Client: A loop tryptophan stands out at this site on a bacterial DUF3795 domain-containing protein. How does my nanobody meet it?

The target is MDTGWLAACGLDCGPCEIRLAPADEVAARVVVDWFRSQGWLAEGEGMAQVLDRKMYCTGCLGSRETHWSADCWILTCCVDQRGHDNCAQCERFPCPRLVDWARQNEGYGAALARLQRLHAGSGMPPA

The starting nanobody is DVQLVESGGGLVQPGGSLRLSCAASESIAHLGPLAWYRQGPGEQRELVAVIFGLRNTVYADSVKGRFTISRDNAKNMVYLLMSNLRPEDTAVYYCNRIRDLPWGQGTQVTVSS

A model of the two together, with the target as the first chain:
Amino acid sequence: MDTGWLAACGLDCGPCEIRLAPADEVAARVVVDWFRSQGWLAEGEGMAQVLDRKMYCTGCLGSRETHWSADCWILTCCVDQRGHDNCAQCERFPCPRLVDWARQNEGYGAALARLQRLHAGSGMPPA
Amino acid sequence: DVQLVESGGGLVQPGGSLRLSCAASESIAHLGPLAWYRQGPGEQRELVAVIFGLRNTVYADSVKGRFTISRDNAKNMVYLLMSNLRPEDTAVYYCNRIRDLPWGQGTQVTVSS
């Protein structure tokens, strides 16, 4: 598993178009089309407006000004307070709050499962 | 899933101000985009404003300089402050995370002399 673009919560940000859009034309087209479908960009607007309005993401280890989640508690706890790259590195992993969060939808469940596989491979005892 | 409930609409004179509220059933602190849309009589629902992250905002051209979207993560609230209201702002106003999710009942804003 490539952990280079793994989010603190276990989402795989490697293929994320919102993160890729500033540097990848295919991702840019996907993001612009999606934003237009939401009404967030006008028909004549494109990547220039996306960049100017900071409608993209630089990952959990990047700037908070360009983070897709406004005030993510996982990012605050994991990265800012505990100094980890992701929750699989935490001595409390998997904490009840993270487990509850993961139950909100299938994607979050997959993120937790990804962290569980990473944690098992690290030799770190479960919490 | 997060449920969003709109309130704060009413009847107001042209040039007046109004603040709409969107109350979330759960924490919104970790959420990305939160938006206000509106639908006038016989019209399609259109974007009014969206906030990305904590303070990155986009507004429809028709409301730029008059409306302000904000979020208060501690109170699980999204707001739309409307100033210098015009009759064409008359609509039912809705908040939502993305257009594909279920819509609430909205809150009626009527701007009439």
């Amino acid at each position: 598993m490539d952990t280079g673009w793994l989010a603190a919560c276990g989402l795989d940000c490697g293929p994320c178009e919102i993160r890729l859009a500033p540097a990848d034309e295919v991702a840019a087209r996907v993001v612009v089309d999606w934003f237009r479908s939401q009404g967030w960009l006008a028909e004549g607007e494109g990547m220039a407006q996306v960049l100017d309005r900071k409608m993209y993401c630089t990952g959990c280890l990047g700037s908070r000004e360009t983070h897709w989640s406004a005030d993510c508690w996982i990012l605050t706890c994991c990265v800012d307070q505990r100094g980890h790259d992701n929750c699989a590195q935490c001595e409390r992993f998997p904490c009840p709050r993270l487990v509850d969060w993961a139950r909100q939808n299938e994607g979050y469940g997959a993120a937790l499962a990804r962290l569980q596989r990473l944690h098992a491979g690290s030799g770190m005892p479960p919490a | 899933d997060v449920q969003l409930v709109e309130s704060g609409g009413g009847l107001v004179q042209p040039g007046g101000s109004l603040r709409l509220s969107c109350a979330a059933s759960e924490s919104i602190a970790h959420l990305g985009p939160l938006a206000w849309y509106r639908q006038g009589p016989g019209e399609q629902r259109e974007l009014v404003a969206v906030i990305f992250g904590l303070r990155n905002t986009v507004y429809a051209d028709s409301v730029k300089g008059r409306f302000t979207i904000s979020r208060d993560n501690a109170k699980n609230m999204v707001y739309l402050l409307m100033s210098n209201l015009r009759p064409e702002d008359t609509a039912v106003y809705y908040c939502n995370r993305i257009r594909d999710l279920p819509w609430g009942q909205g809150t009626q804003v009527t701007v009439s002399s």

Consultant: Numbering sequentially along each chain, that is target Trp40, surrounded by binder Pro33, Tyr37, Leu47, Val50, Phe52 and Ile98. Nearby, CDR1 hydrogen-bonds to the target's Ser69–Asp71 loop. All structures and effects here are computed, with none confirmed by experiment.

Client: Taking the starting nanobody as the reference, what does p.Gly53Arg/p.Arg99Lys do?

Consultant: It gives a large predicted loss. In the reference, CDR2 Gly53 grazes target His67, Trp68 and Ala70, while CDR3 Arg99 holds target Gln38. The mutant has no reliable pose, so crowding by the new arginine is only a guess.

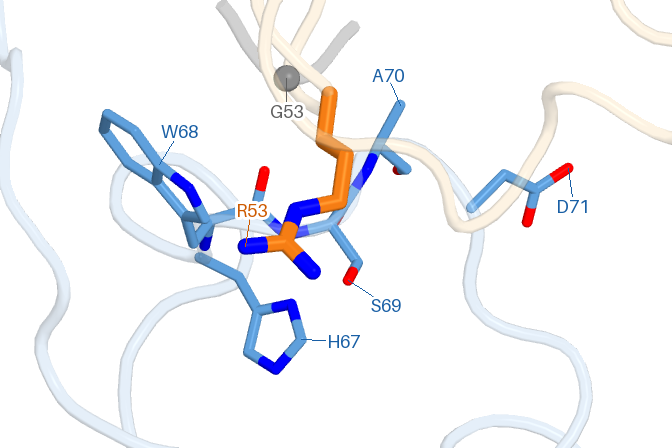
Binder p.Gly53Arg overlaid on the reference pose near target His67–Asp71, with the old side chain gray, the new orange and target residues blue. Dashes in these pictures mark polar contacts in a single prediction; a bond that most other predictions lack is treated as absent in the text.

Client: And p.Gly53Leu/p.Val58Leu?

Consultant: Predicted affinity falls sharply. Both CDR2 positions grow, including Val58, which rests against target Arg53 and Met55. The complex cannot be modelled with confidence, and neither leucine can be singled out.

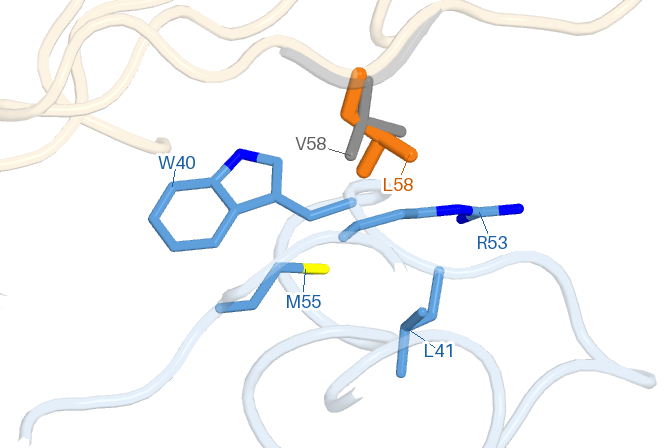
Binder p.Val58Leu overlaid on the reference pose near target Trp40, Arg53 and Met55.

Client: What about p.Gly32Met/p.Phe52Tyr?

Consultant: That is predicted to be very harmful, and no dependable pose emerges. Binder Phe52 nestles among target Trp40, Met55 and Trp68, where a hydroxyl may be unwelcome. Alternatively, methionine may not fit where CDR1 Gly32 skims target Trp68 and Ser69.

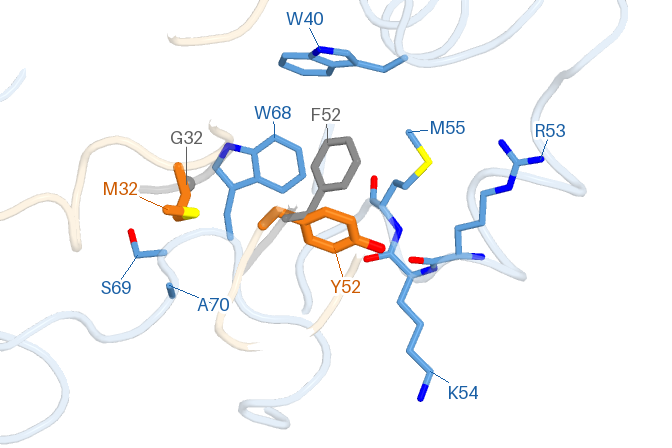
Binder p.Gly32Met/p.Phe52Tyr overlaid on the reference pose near target Trp40, Met55, Trp68 and Ser69.

Client: How does p.Ile98Asn/p.Arg99Lys fare?

Consultant: Predicted affinity rises greatly, making this the reference. In CDR3, Ile98 touched target Trp40; Asn98 reaches Trp34 too. Lys99 preserves arginine's packing and backbone hydrogen bond with target Gln38. Binder Asp100 gains hydrogen bonds to Trp34 and Gln38, and binder Lys64 no longer sits near the like-charged target Arg53. CDR3 seems better seated, though the credit belongs to the pair.

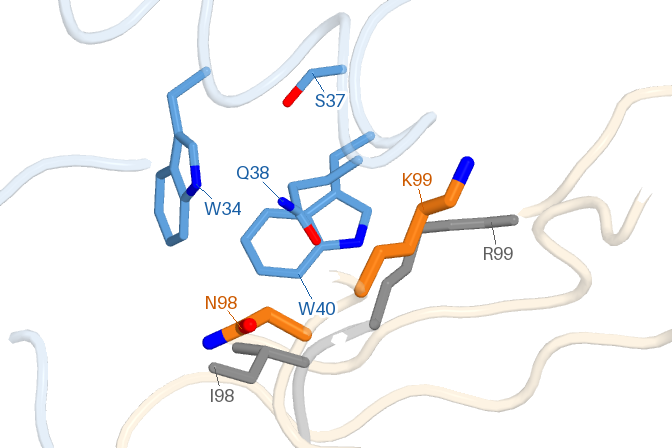
Binder p.Ile98Asn/p.Arg99Lys beside target Trp34, Gln38 and Trp40.

Client: What happens with p.Glu26Asp/p.Ala29Ser in CDR1?

Consultant: The pair is predicted to be helpful and becomes the reference. Glu26 only brushed target Gln104, whereas the shorter Asp26 hydrogen-bonds to it. Ser29 keeps alanine's backbone bond to target Cys72 but gives up its contacts with Asp71. Binder His30 also gains a hydrogen bond to target Tyr108, so better polar pairing may explain the result.

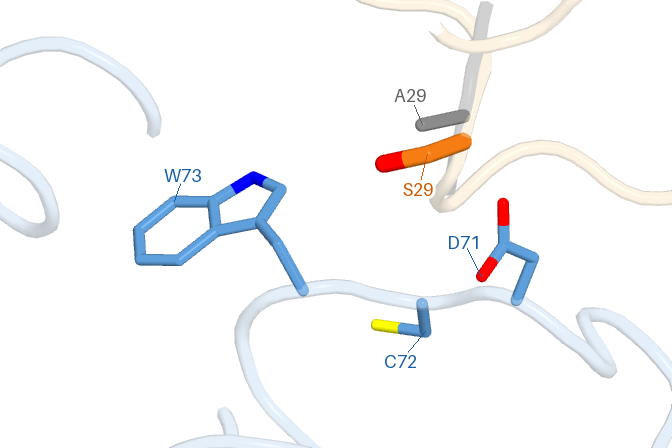
Binder p.Ala29Ser beside target Asp71, Cys72 and Trp73.

Client: And p.Gly32Trp/p.Pro33Val?

Consultant: A large loss is predicted, with no trustworthy pose. Binder Pro33 lay against target Trp40 and Trp68. Removing its rigid ring while adding a bulky neighbour could distort CDR1.

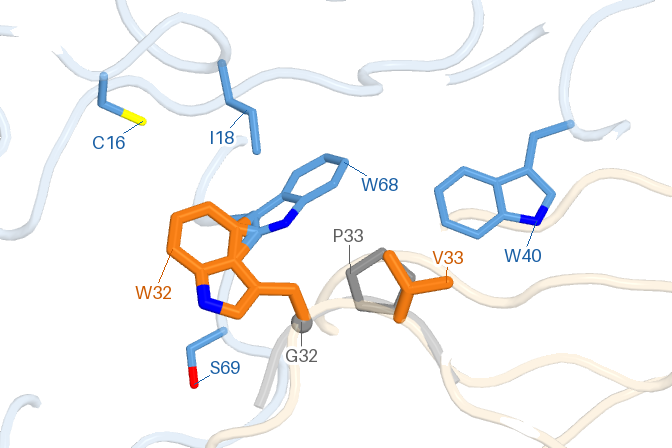
Binder p.Gly32Trp/p.Pro33Val with target Trp40, Trp68 and Ser69.

Client: What of p.Ser27Ile/p.Arg97Lys?

Consultant: Predicted affinity drops steeply. Binder Ile27 loses serine's faint contact with target Trp73, and binder Lys97, like arginine, hardly meets Trp40. Backbone bonds from binder Asp1, Ser29 and His30 to target Gln104, Cys72 and Ser69 vanish, suggesting an indirect effect on loop placement.

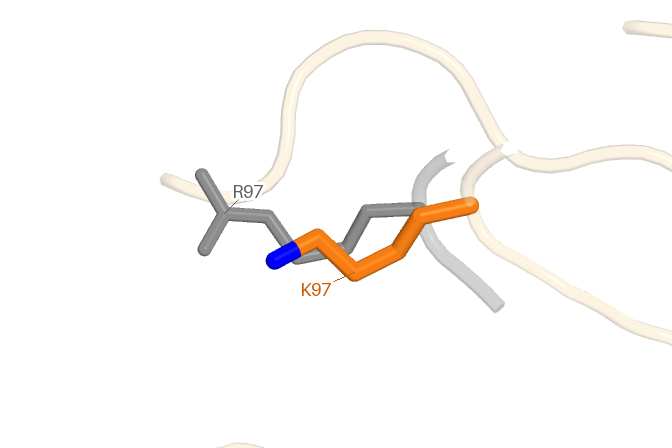
Binder p.Arg97Lys, with no target residue close enough to draw.

Client: How about p.Asp26Phe/p.Ser29Arg?

Consultant: The predicted loss is large. Phe26 cannot keep aspartate's hydrogen bond to target Gln104. Arg29 trades the Cys72 backbone bond for a salt bridge and hydrogen bond with target Asp71, but approaches the target's positive Arg97. A new salt bridge evidently guarantees nothing.

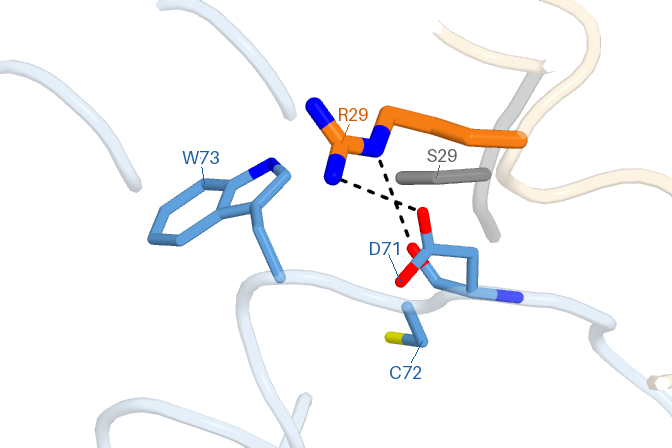
Binder p.Ser29Arg beside target Asp71, Cys72 and Trp73.

Client: And p.Asn56Glu/p.Asp100Tyr?

Consultant: They are predicted to be highly harmful. Binder Asn56 hydrogen-bonded to the backbone of target Arg53, and Asp100 to Trp34 and Gln38. Tyrosine probably cannot replace that compact carboxylate, but the pose is too uncertain to tell.

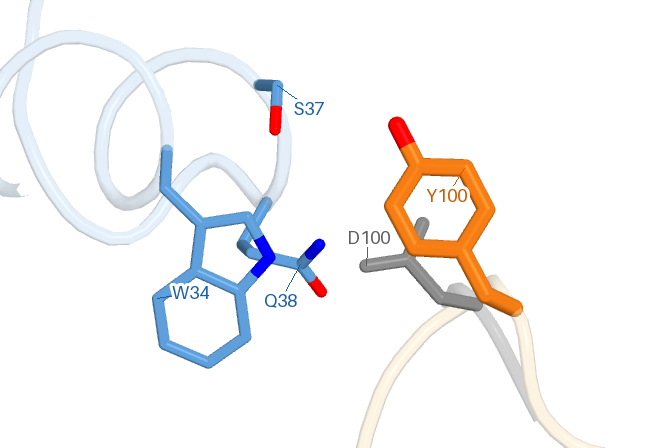
Binder p.Asp100Tyr overlaid on the reference pose near target Trp34, Ser37 and Gln38.

Client: What does p.Ser29Gly/p.Pro33Ile do?

Consultant: It lowers predicted affinity greatly. Gly29 shifts its backbone bonding from target Cys72 to Ala70 and Asp71. Ile33 adds target Trp34 to proline's partners, yet binder Asn98 loses Trp34, and His30 leaves target Trp101 and Tyr108. A more flexible CDR1 may have slipped out of register.

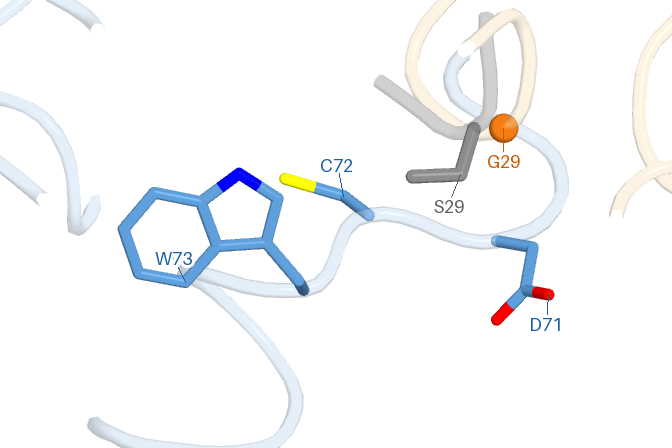
Binder p.Ser29Gly beside target Asp71, Cys72 and Trp73.

Client: And p.Gly53Ala/p.Val58Pro?

Consultant: A heavy predicted loss follows, without a credible pose. Binder Gly53 and Val58 only grazed target Ala70 and Trp40 respectively, so contacts explain little. Proline might disrupt the strand leaving CDR2.

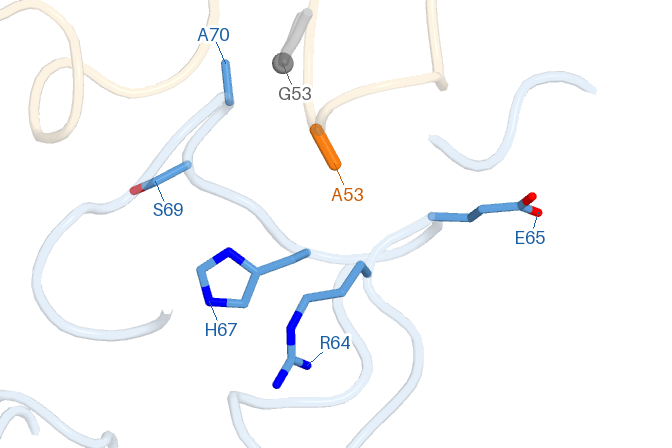
Binder p.Gly53Ala near target His67, Ser69 and Ala70.

Client: What about p.Gly53Asn/p.Leu54Pro?

Consultant: This brings a large predicted gain and becomes the reference. Where glycine offered little, Asn53 lies against target Ser69 and Asp71 and hydrogen-bonds to the Asp71 backbone. Pro54 largely surrenders leucine's contact with Asp71, while binder Gly32 gains a backbone bond to Ser69. Proline may shape the turn that presents the amide, but their contributions are inseparable.

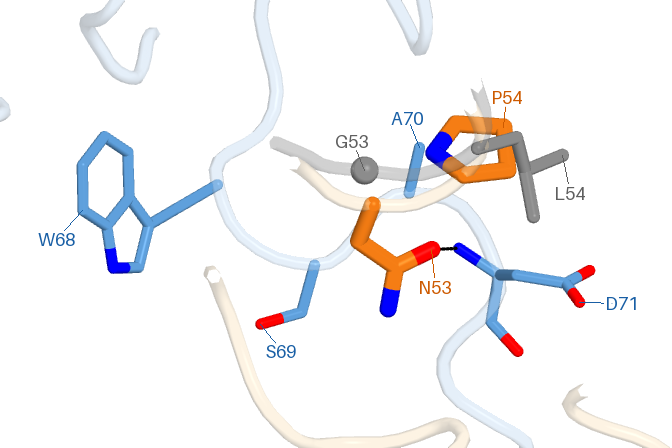
Binder p.Gly53Asn/p.Leu54Pro beside target Ser69, Ala70 and Asp71.

Client: How does p.Leu31Asn/p.Asn53Lys compare?

Consultant: Predicted affinity is far lower. Binder Asn31 bonds to target Asp71, replacing leucine's backbone bond to Ser69. Lys53 abandons that loop for the backbone of target Lys54. Binder Asp1 and Asp26 both release target Gln104, suggesting that the nanobody shifts.

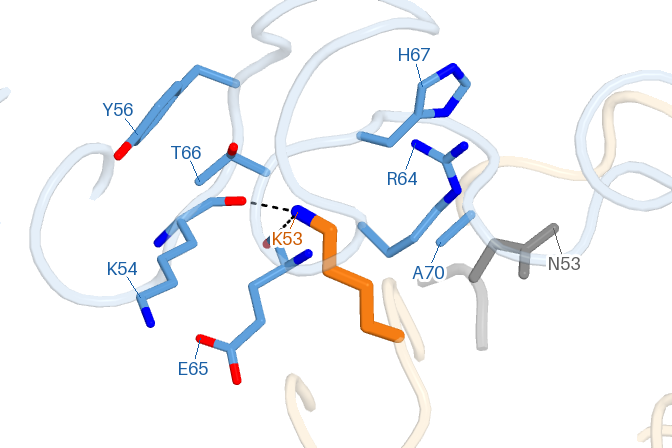
Binder p.Asn53Lys near target Lys54, His67 and Ala70.

Client: And p.Leu31Ile/p.Asn98Gly?

Consultant: The mutant shows a large predicted loss. Binder Ile31 lacks leucine's backbone bond to target Ser69, perhaps because branching alters the loop. Gly98 has no side chain to lay against target Trp34 and Trp40, and Asp100 also loses its bond to Trp34.

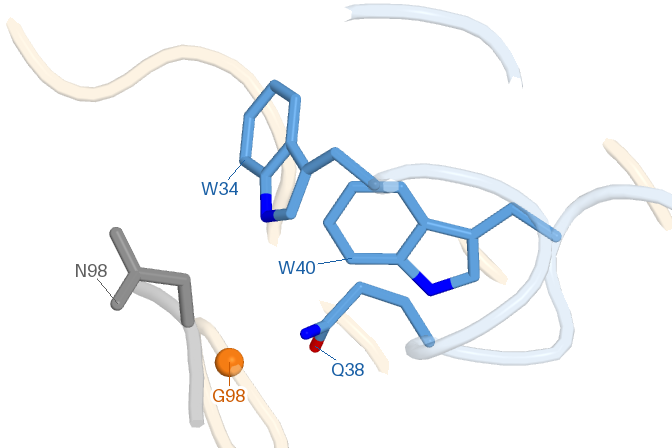
Binder p.Asn98Gly near target Trp34, Gln38 and Trp40.

Client: What happens with p.Ser29Lys/p.Val50Leu?

Consultant: Predicted affinity falls a long way. Lys29 keeps the backbone bond to target Cys72 but loses the one serine makes to the Trp73 backbone in this reference. CDR2 Leu50 meets Trp40 as valine did. Binder Asn53 loses its Ser69 contact and Asp71 bond, so either larger side chain may displace the loops.

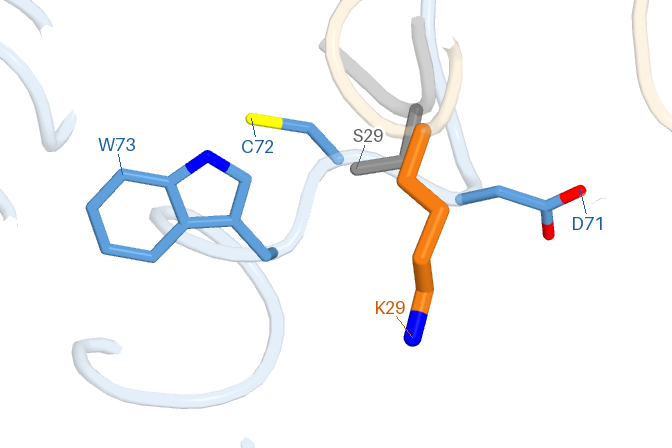
Binder p.Ser29Lys beside target Asp71, Cys72 and Trp73.

Client: And p.Ser27Ala/p.Asn56His?

Consultant: That is predicted to be harmful. Binder Ala27, like serine, only skims target Trp73 and Arg97. His56 settles against target Arg53 and Met55, where asparagine made little contact, but binder Asn53 loses its bond to the Asp71 backbone. That may outweigh the added packing.

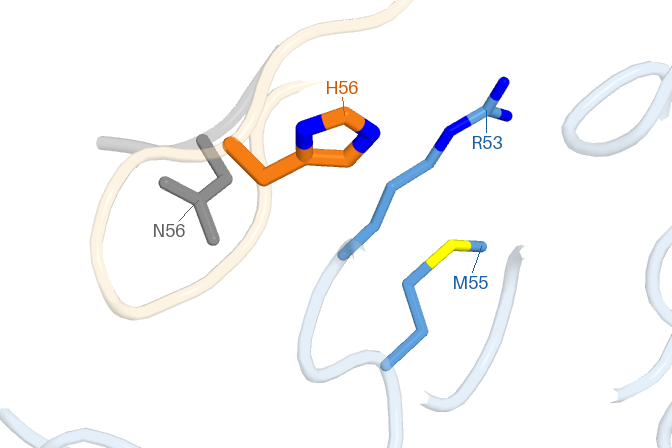
Binder p.Asn56His beside target Arg53 and Met55.

Client: What about p.Ser29Pro/p.Arg97Tyr?

Consultant: The prediction is a large loss. Pro29, lacking both a backbone NH and a hydroxyl, loses serine's bonds to target Cys72 and Trp73. Binder Tyr97, like arginine, scarcely reaches the target. Binder Asp1 releases target Gln104 and Asn105, and a new salt bridge from binder Arg55 to target Glu65 does not compensate.

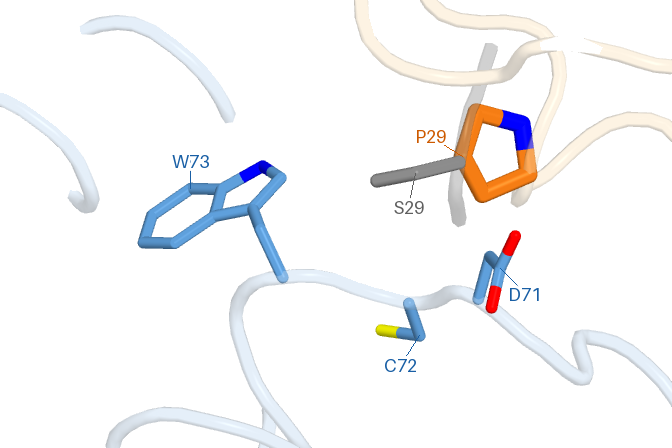
Binder p.Ser29Pro beside target Asp71, Cys72 and Trp73.

Client: Which design is best overall?

Consultant: It carries p.Glu26Asp/p.Ala29Ser/p.Gly53Asn/p.Leu54Pro/p.Ile98Asn/p.Arg99Lys, with a confidently modelled interface and predicted affinity far above the start.

Its sequence is DVQLVESGGGLVQPGGSLRLSCAASDSISHLGPLAWYRQGPGEQRELVAVIFNPRNTVYADSVKGRFTISRDNAKNMVYLLMSNLRPEDTAVYYCNRNKDLPWGQGTQVTVSS

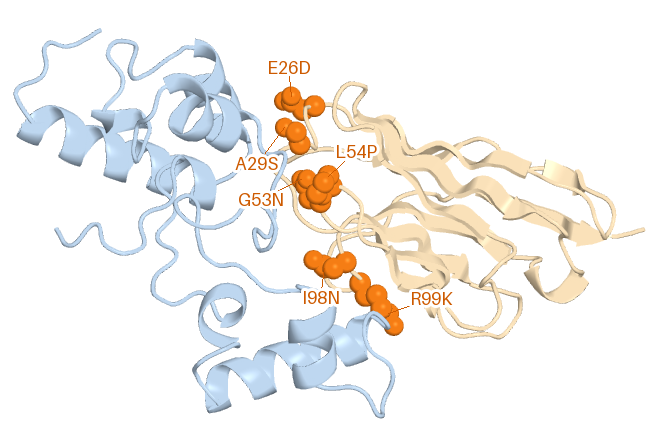
The whole final complex, with the target pale blue, the binder pale orange and side chains differing from the start as orange spheres.

Client: So what does this target want from a binder?

Consultant: The predictions favor a mostly hydrophobic cradle for target Trp40, built from binder Pro33, Leu47, Val50, Phe52 and Val58, with Tyr37 hydrogen-bonding to it. Beside it, target Trp34 and Gln38 suit compact polar side chains, binder Asn98 and Asp100, along with the backbone of Lys99.

The target's Ser69–Trp73 stretch wants hydrogen-bond partners: the CDR1 backbone from Ser29 to Gly32, a small hydroxyl side chain at 29, and Asn53 followed by Pro54. Binder His30 rests against target Trp101 and Tyr108, while Asp1 and Asp26 hold Gln104.

The predictions disfavor bulk at binder 32, long positive side chains at 29 or 53, replacing Leu31 or Pro33, and extra contacts bought at the expense of existing backbone bonds. Because every mutation came paired, these preferences are inferences about combinations.